Editing a minibinder against a WYL domain-containing protein

The starting design was an 86-residue helical minibinder, and its target was a WYL domain-containing protein from Coriobacteriales, possibly a single domain of it. All structures and binding effects described here were computed, not measured.

Target sequence: MRGLVAEEVECRRPWRFEIEFDEGKAAPHGTTADELYDRVGAFVEPYGNVRVARGTWQVCEGADEFRAQPVALARLVRERWVMQSVRAITYCEDGVEGDYLDVVRRVSPRLICD

Starting binder sequence: VEELSAEEILELIEEMAEKNGLAFHFIFRVLYRMIIMLIFKRKWSKEEKEKIKENAKEVIEEFKKLIDNQELVEELERIKERVESL

The predicted pose of the binder on its target:
């Protein structure tokens, strides 16, 4: 209870994630980073997210944060068009930031495209 | 797995996080938070509590689909079963 809960108390911001695409990885697949960001939006916004910056989505007011972020992210990284061009995915949960690609690398390394 | 208190479920989640290292920090933080929310039973209506329980089960199922390690998948399944009883 102690370490995980203690960090939760320090910051109460809407959960968000940030994704960054690599133009060099995207170009061989016939797409641009801007097209990929738009496609990510179409994928995650129905789960209760809103785009707040070019590569950043945040939980909407009143939405279910557990569906909007953990569920959407788990489904998003199973999409080949994401993983083949992604450079980084960062999540922020109540002020605690983390590397989501590191999570994927450890639990499902076959999804990682280097 | 027998009946576990909410405190015992939280201890199980903490053990899973430690055993699996930093890679599962996000997964276990999400689950830990959901269990904490369920402990505040008087704060939620019955409908809201059932919604939180359904969300926890959906999150667990999506994590199981992501995770290759069958031992961890089985640990998550045990947590899901306990959530149903809260």

The binder sat on the target through its second and third helices. On helix 2, F26 lay against target P70, Y91 and Y100, while V30, M34 and M37 gathered around target F66, and R29 and R33 formed salt bridges to target E93 and D94, respectively. On helix 3, V59 also touched target F66, and E58 and E62 paired with an arginine patch on the target made up of R67, R75 and R78. Binder residues 66 to 68 ran alongside target V107, S108 and R110.

Each mutant was built on the best design so far, called the reference, and compared with it. Edits always name binder residues.

Within the binder, the H25Y+V59Y+L66V change sharply decreased predicted affinity for the target. No reliable pose emerged. Loop residue H25 had made no steady contact, V59 had rested on target F66, and L66 had packed against target V107 and hydrogen bonded through the backbone to S108. Tyrosine might have crowded F66, or the shorter valine might have fallen short of V107, but the effects could not be separated.

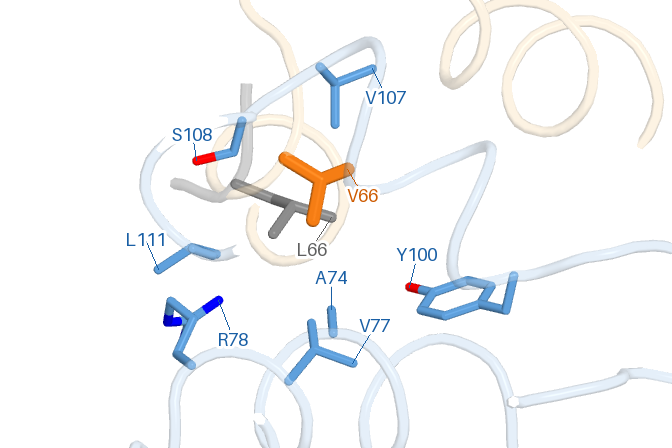
L66V, with the mutant laid onto the earlier pose near target V77, V107 and S108; in all close-ups the old side chain is gray, the new one orange and the target's residues blue. Each close-up shows one of several predicted models, with close polar atoms joined by dashes; only those that persist from model to model count as bonds in the text.

The predicted binding outcome for D68E, with the reference as the point of comparison, was a wash. In the loop after helix 3, glutamate kept the backbone hydrogen bond to target V107 and the salt bridge to R110. It also reached P109 and added hydrogen bonds to S108 and the R110 backbone. Either acid apparently served here, and the starting design remained the reference.

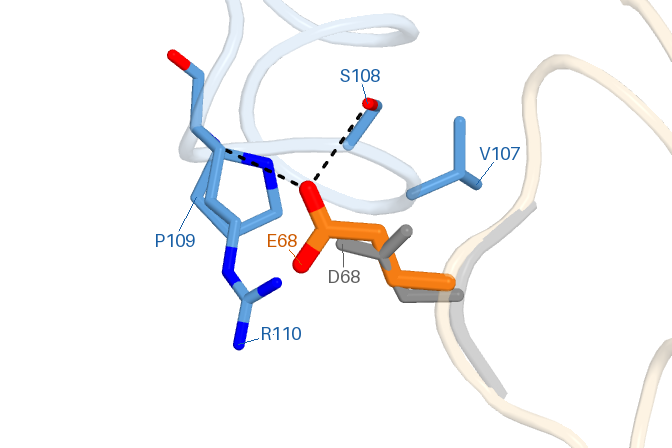
D68E beside target V107, S108, P109 and R110.

On a quick pass, H25Y+Y32F+D68T seemed to hurt predicted binding badly. The model could not place the mutant with confidence. Neither H25 nor Y32, on helix 2, had been in steady contact, whereas threonine at 68 removed the charge that paired with target R110. That was one possible cause, though H25Y had also appeared in the earlier large loss.

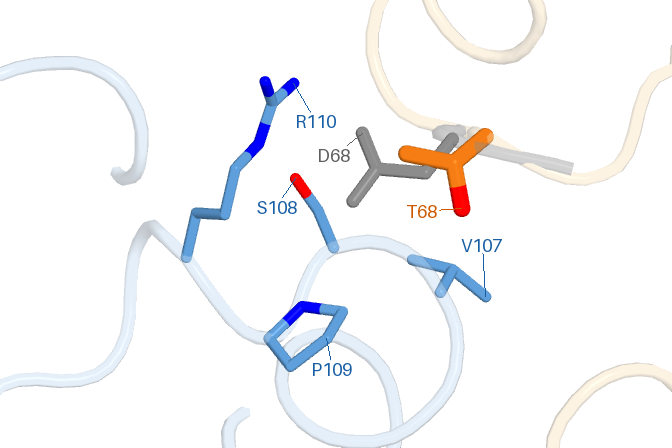
D68T beside target V107, S108, P109 and R110.

Introduced into the binder, E14H+F26L+V59M gave a predicted affinity that was compromised. The pose became uncertain. E14, on helix 1, had had no steady target contact, but leucine removed the ring that lay against target P70, Y91 and Y100, and methionine lengthened the side chain facing target F66. Either interface edit could have disturbed the packing.

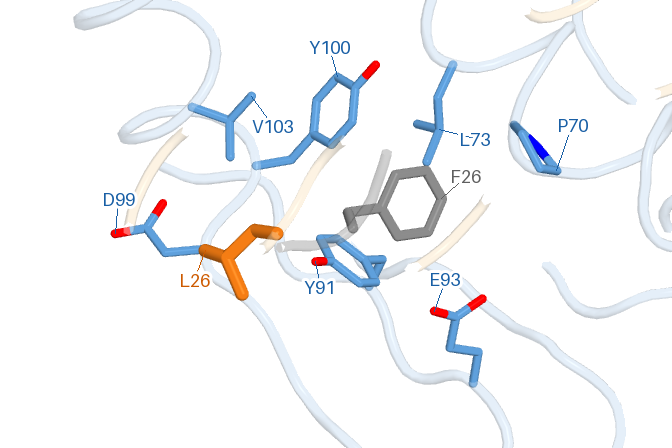
F26L among target P70, Y91, Y100 and V103.

Against the target, A23Y made for an essentially unchanged binder in the prediction. Neither alanine nor tyrosine held a steady contact from this position in the loop before helix 2, and the edit was not kept.

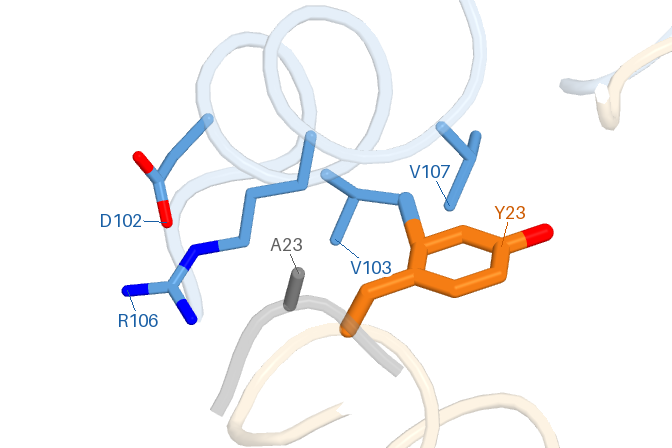
A23Y near target D102, V103, R106 and V107.

The F24M change did not appreciably alter the binder's computed affinity. Phenylalanine in the same loop had made no lasting contact, and methionine only grazed target Y91, apparently too lightly to matter. The reference stayed as it was.

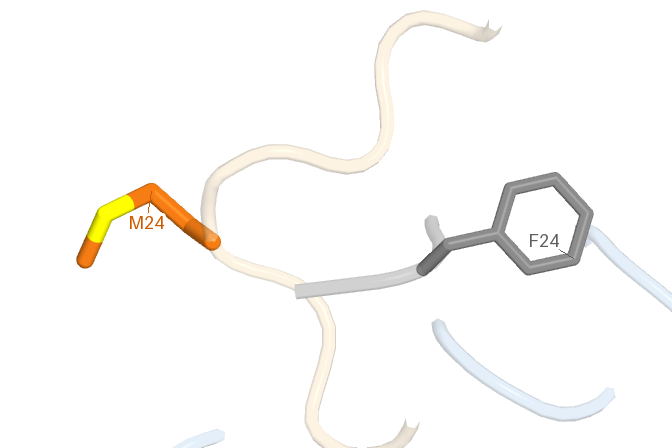
F24M, with the old binder laid onto the new pose and no target residue close enough to draw.

For V30M, the predicted binding outcome against the reference was a loss. Valine on helix 2 had packed against target F66 and P70. Methionine kept P70 and reached W15 and E93 but left F66, while binder F26 picked up target V103. The new contacts did not compensate, which suggested that a compact side chain seated on F66 suited this spot better than a long, flexible one.

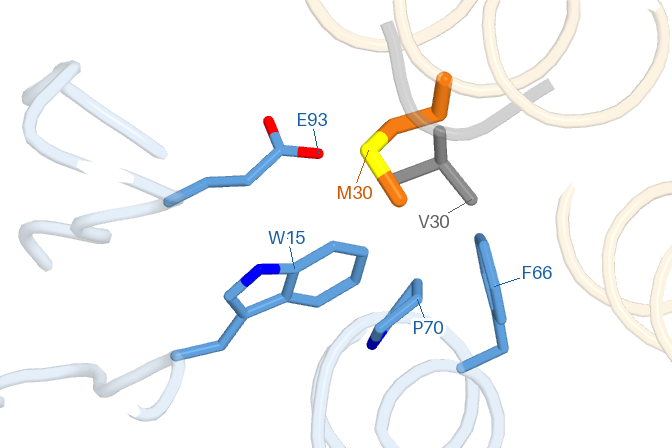
V30M among target W15, F66, P70 and E93.

At a quick look, E62L seemed to hurt modelled binding severely. No dependable pose remained. From helix 3, glutamate had packed against target V71 and R75 and formed salt bridges to R75 and R78. Leucine could offer packing but no charge, so it probably left those arginines poorly compensated.

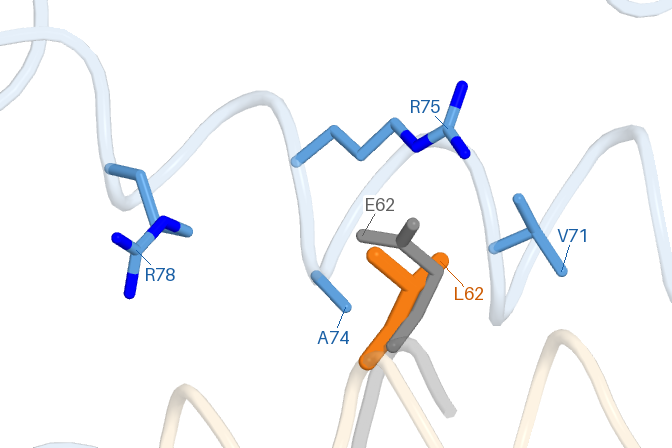
E62L facing target V71, A74, R75 and R78.

Once introduced, A23L gave an improved predicted affinity. Leucine made no steady target contact, just as alanine had not, so the contacts did not explain the gain. This mutant became the reference.

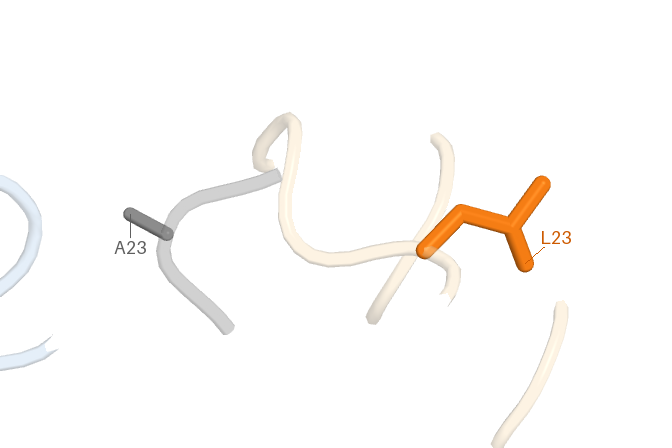
A23L, with the old binder laid onto the new pose and no target residue near enough to show.

L66A made for a far worse predicted binder against the target. The mutant had no trustworthy pose. Leucine at the end of helix 3 had packed against target V107 and S108, with a backbone hydrogen bond to S108. Alanine retains the same backbone groups, so the missing hydrophobic bulk was the likely cause. The earlier mutant containing L66V fitted that reading without proving it.

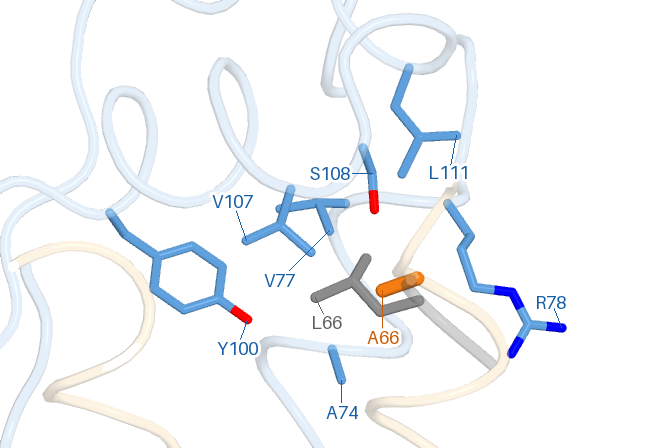
L66A near target A74, V77, Y100, V107 and S108.

Within the binder, F26R greatly decreased expected affinity for the target. The model settled on no convincing arrangement. Phenylalanine had nestled against the rings of target P70, Y91 and Y100, and arginine presumably matched that largely nonpolar surface poorly, since its charge is costly to bury.

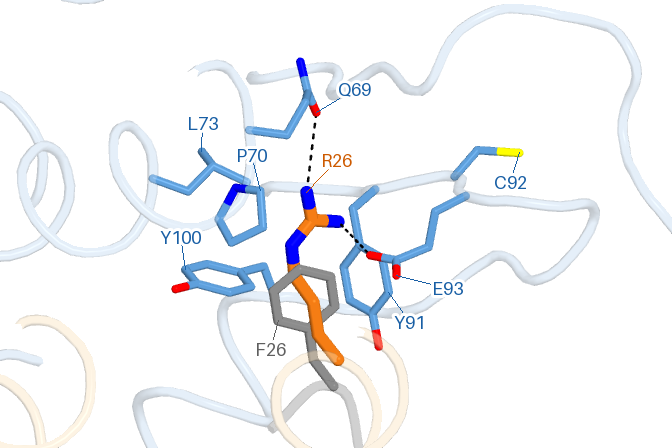
F26R among target P70, L73, Y91, E93 and Y100.

Compared with the reference, the predicted outcome for F26Y was a gain. Tyrosine kept target Y91 and Y100, exchanged P70 for V103, and both packed against and hydrogen bonded to E93. Binder H25 gained a hydrogen bond to the target V103 backbone, and E58 came to rest on target R67. Meanwhile, binder R29 lost target V96, and R33 lost target F66 and a salt bridge to E93. Keeping the aromatic ring while adding a polar tip plausibly suited a hydrophobic patch with an acidic edge. F26Y joined A23L in the reference.

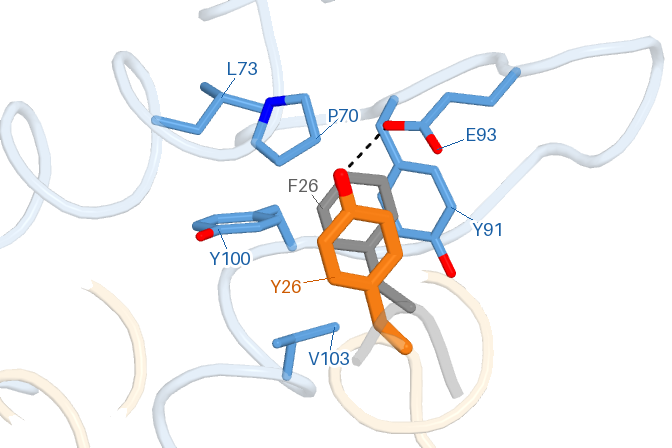
F26Y among target P70, Y91, E93, Y100 and V103.

A quick pass on Y32K suggested that it was neutral for predicted binding. In the current reference, Y32 leaned on target M1. Lysine gave that up, while binder R33 regained target F66. The M1 contact looked dispensable, and the edit was not carried forward.

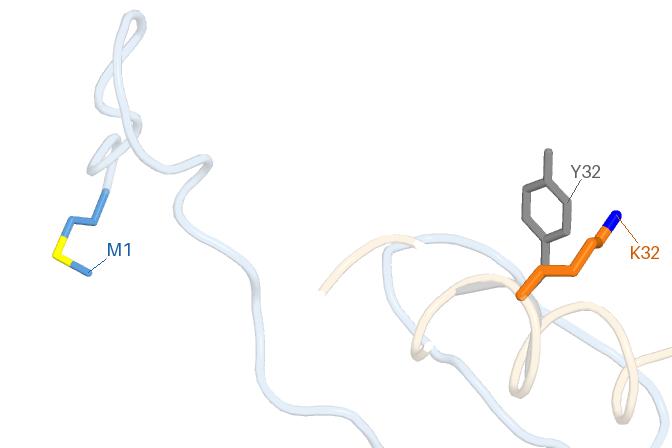
Y32K near target M1.

Placed in the binder, E62W gave a heavily compromised computed affinity. The pose could no longer be assigned with confidence. Tryptophan can stack against arginine, but it cannot replace the salt bridges to target R75 and R78. With leucine and tryptophan both faring badly, lost charge was the simplest shared explanation.

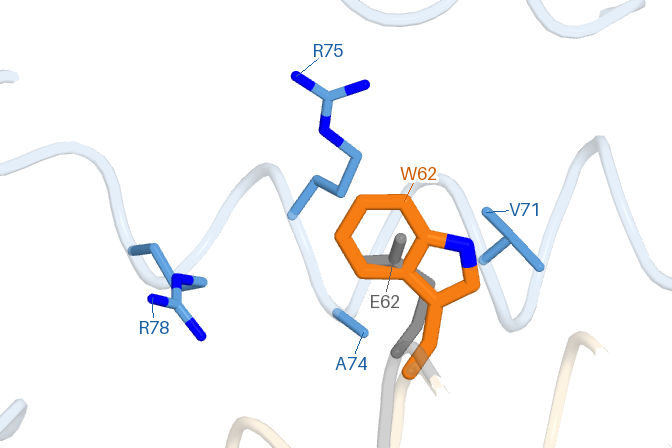
E62W facing target V71, A74, R75 and R78.

Against the target, E58Q made for a binder predicted to be about the same. Glutamine on helix 3 still touched target V71 but lost the packing and salt bridge with R67, while binder R33 again picked up target F66. This charge seemed far less important than the one a helical turn away at 62. The reference kept E58.

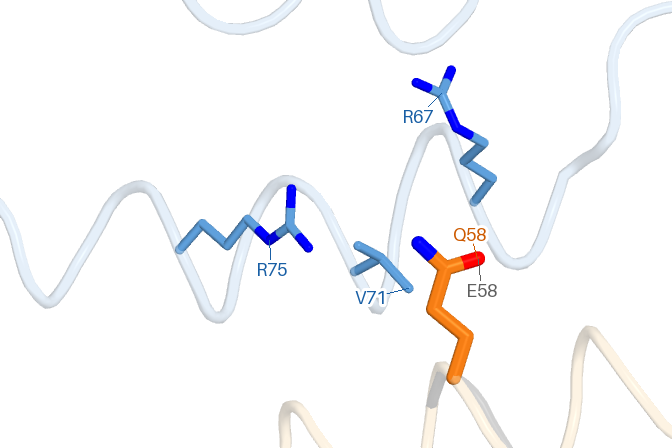
E58Q beside target R67, V71 and R75.

The V1M+R33K+D68E change increased the binder's predicted affinity for the target. Residue 1 made no steady contact before or after. R33 had packed against target W15 and paired with D94, but sat close to the like-charged target R12. Lysine kept W15 and D94, lost that close approach, and added salt bridges to E8 and E93. E68 again extended to target P109 and the R110 backbone. Elsewhere, binder Y26 and F63 gained target P70, and V59 gained target F66. Since D68E alone had been neutral on the starting design, better charge matching by K33 was an attractive explanation, but no mutant isolated it. All three edits entered the reference.

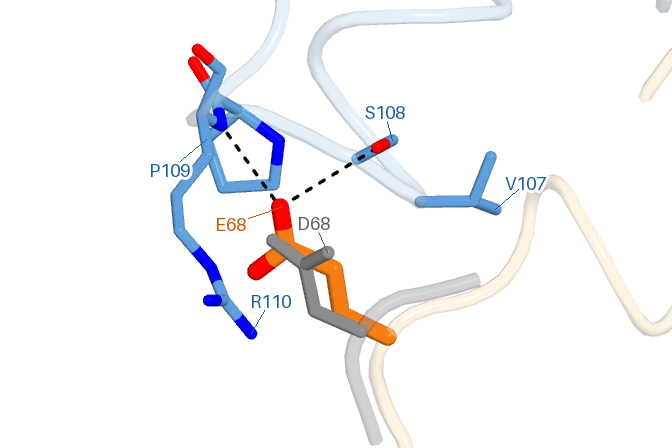
D68E, one of this mutant's edits, beside target V107, S108, P109 and R110.

The computed binding outcome for G21L+H25E+V59P, set against the reference, was a large loss. In the loop before helix 2, G21 had made a backbone hydrogen bond to target R106, and H25 had packed against V103 and R106 and hydrogen bonded to the V103 backbone. Neither replacement held a steady contact. Binder L22 also lost target R106 and V107, and Y26 lost P70, although F24 gained V107. Proline at 59 still touched target F66 and added V71, but it could have strained helix 3. The loop had largely let go of the target, with no single edit clearly responsible.

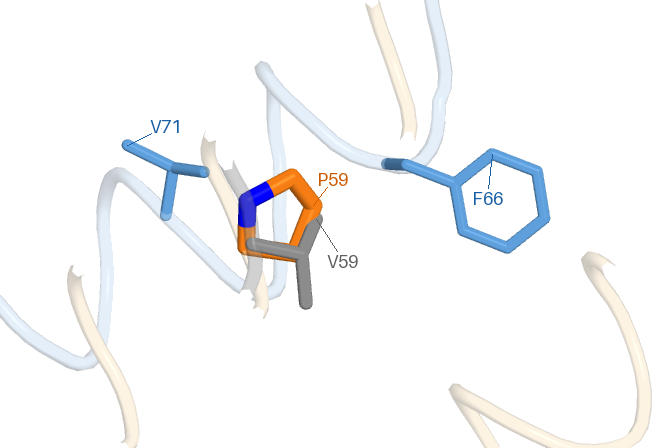
V59P beside target F66 and V71.

On a quick pass, L22M+F40Y+E62F seemed to hurt predicted binding badly. No credible pose was found. Loop residue L22 had packed against target R106 and V107, while F40, on helix 2, had made no steady contact. Phenylalanine at 62 removed the acid facing target R75 and R78, making it the leading suspect given the single edits there, though the other changes may have contributed.

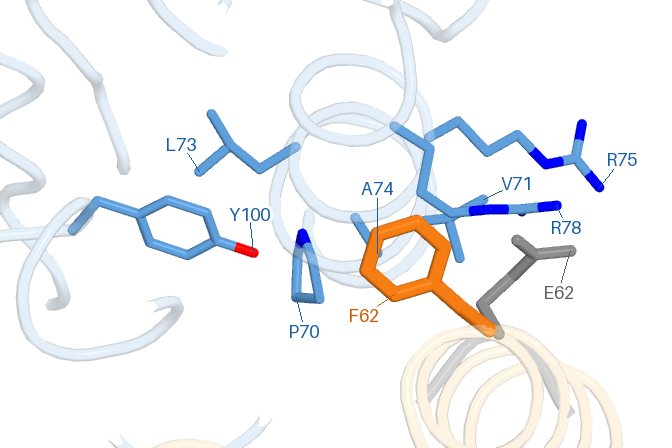
E62F, with the mutant laid onto the earlier pose near target V71, A74, R75 and R78.

The best design overall carried V1M+A23L+F26Y+R33K+D68E. It was predicted to bind far better than the start, with a confidently modelled interface.

Final binder sequence: MEELSAEEILELIEEMAEKNGLLFHYIFRVLYKMIIMLIFKRKWSKEEKEKIKENAKEVIEEFKKLIENQELVEELERIKERVESL

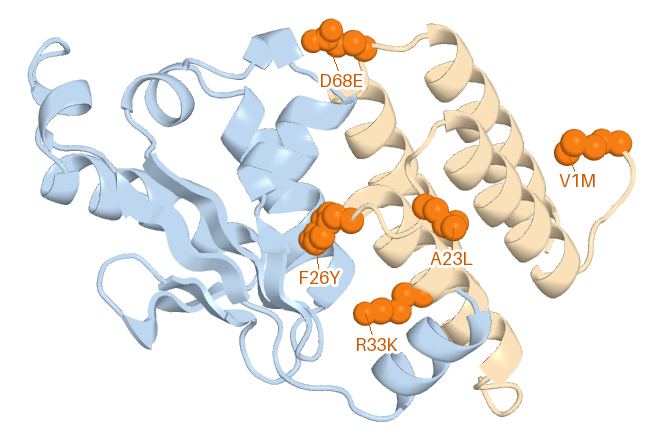
The whole final complex, with the target pale blue, the binder pale orange and side chains that differ from the start as orange spheres.

For this target, the predictions favored an aromatic ring at binder position 26 against target P70, Y91, Y100 and V103. Tyrosine did best there, although its hydrogen bond to E93 did not persist in the final model. They also favored glutamate at 62 facing target R75 and R78, a leucine-sized hydrophobe at 66 against target V107, and compact valine at 30 on target F66 and P70. Leucine at 23 helped for reasons the contacts did not reveal.

With less certainty, they favored lysine at 33 among target E8, E93 and D94, either acid at 68 beside target R110, valine at 59, and an intact G21, L22 and H25 along target V103, R106 and V107. Positions 24, 32 and 58 tolerated the substitutions tried. The predictions argued against arginine at 26, a longer side chain at 30, trimming 66 to alanine and replacing the acid at 62 with a hydrophobic residue.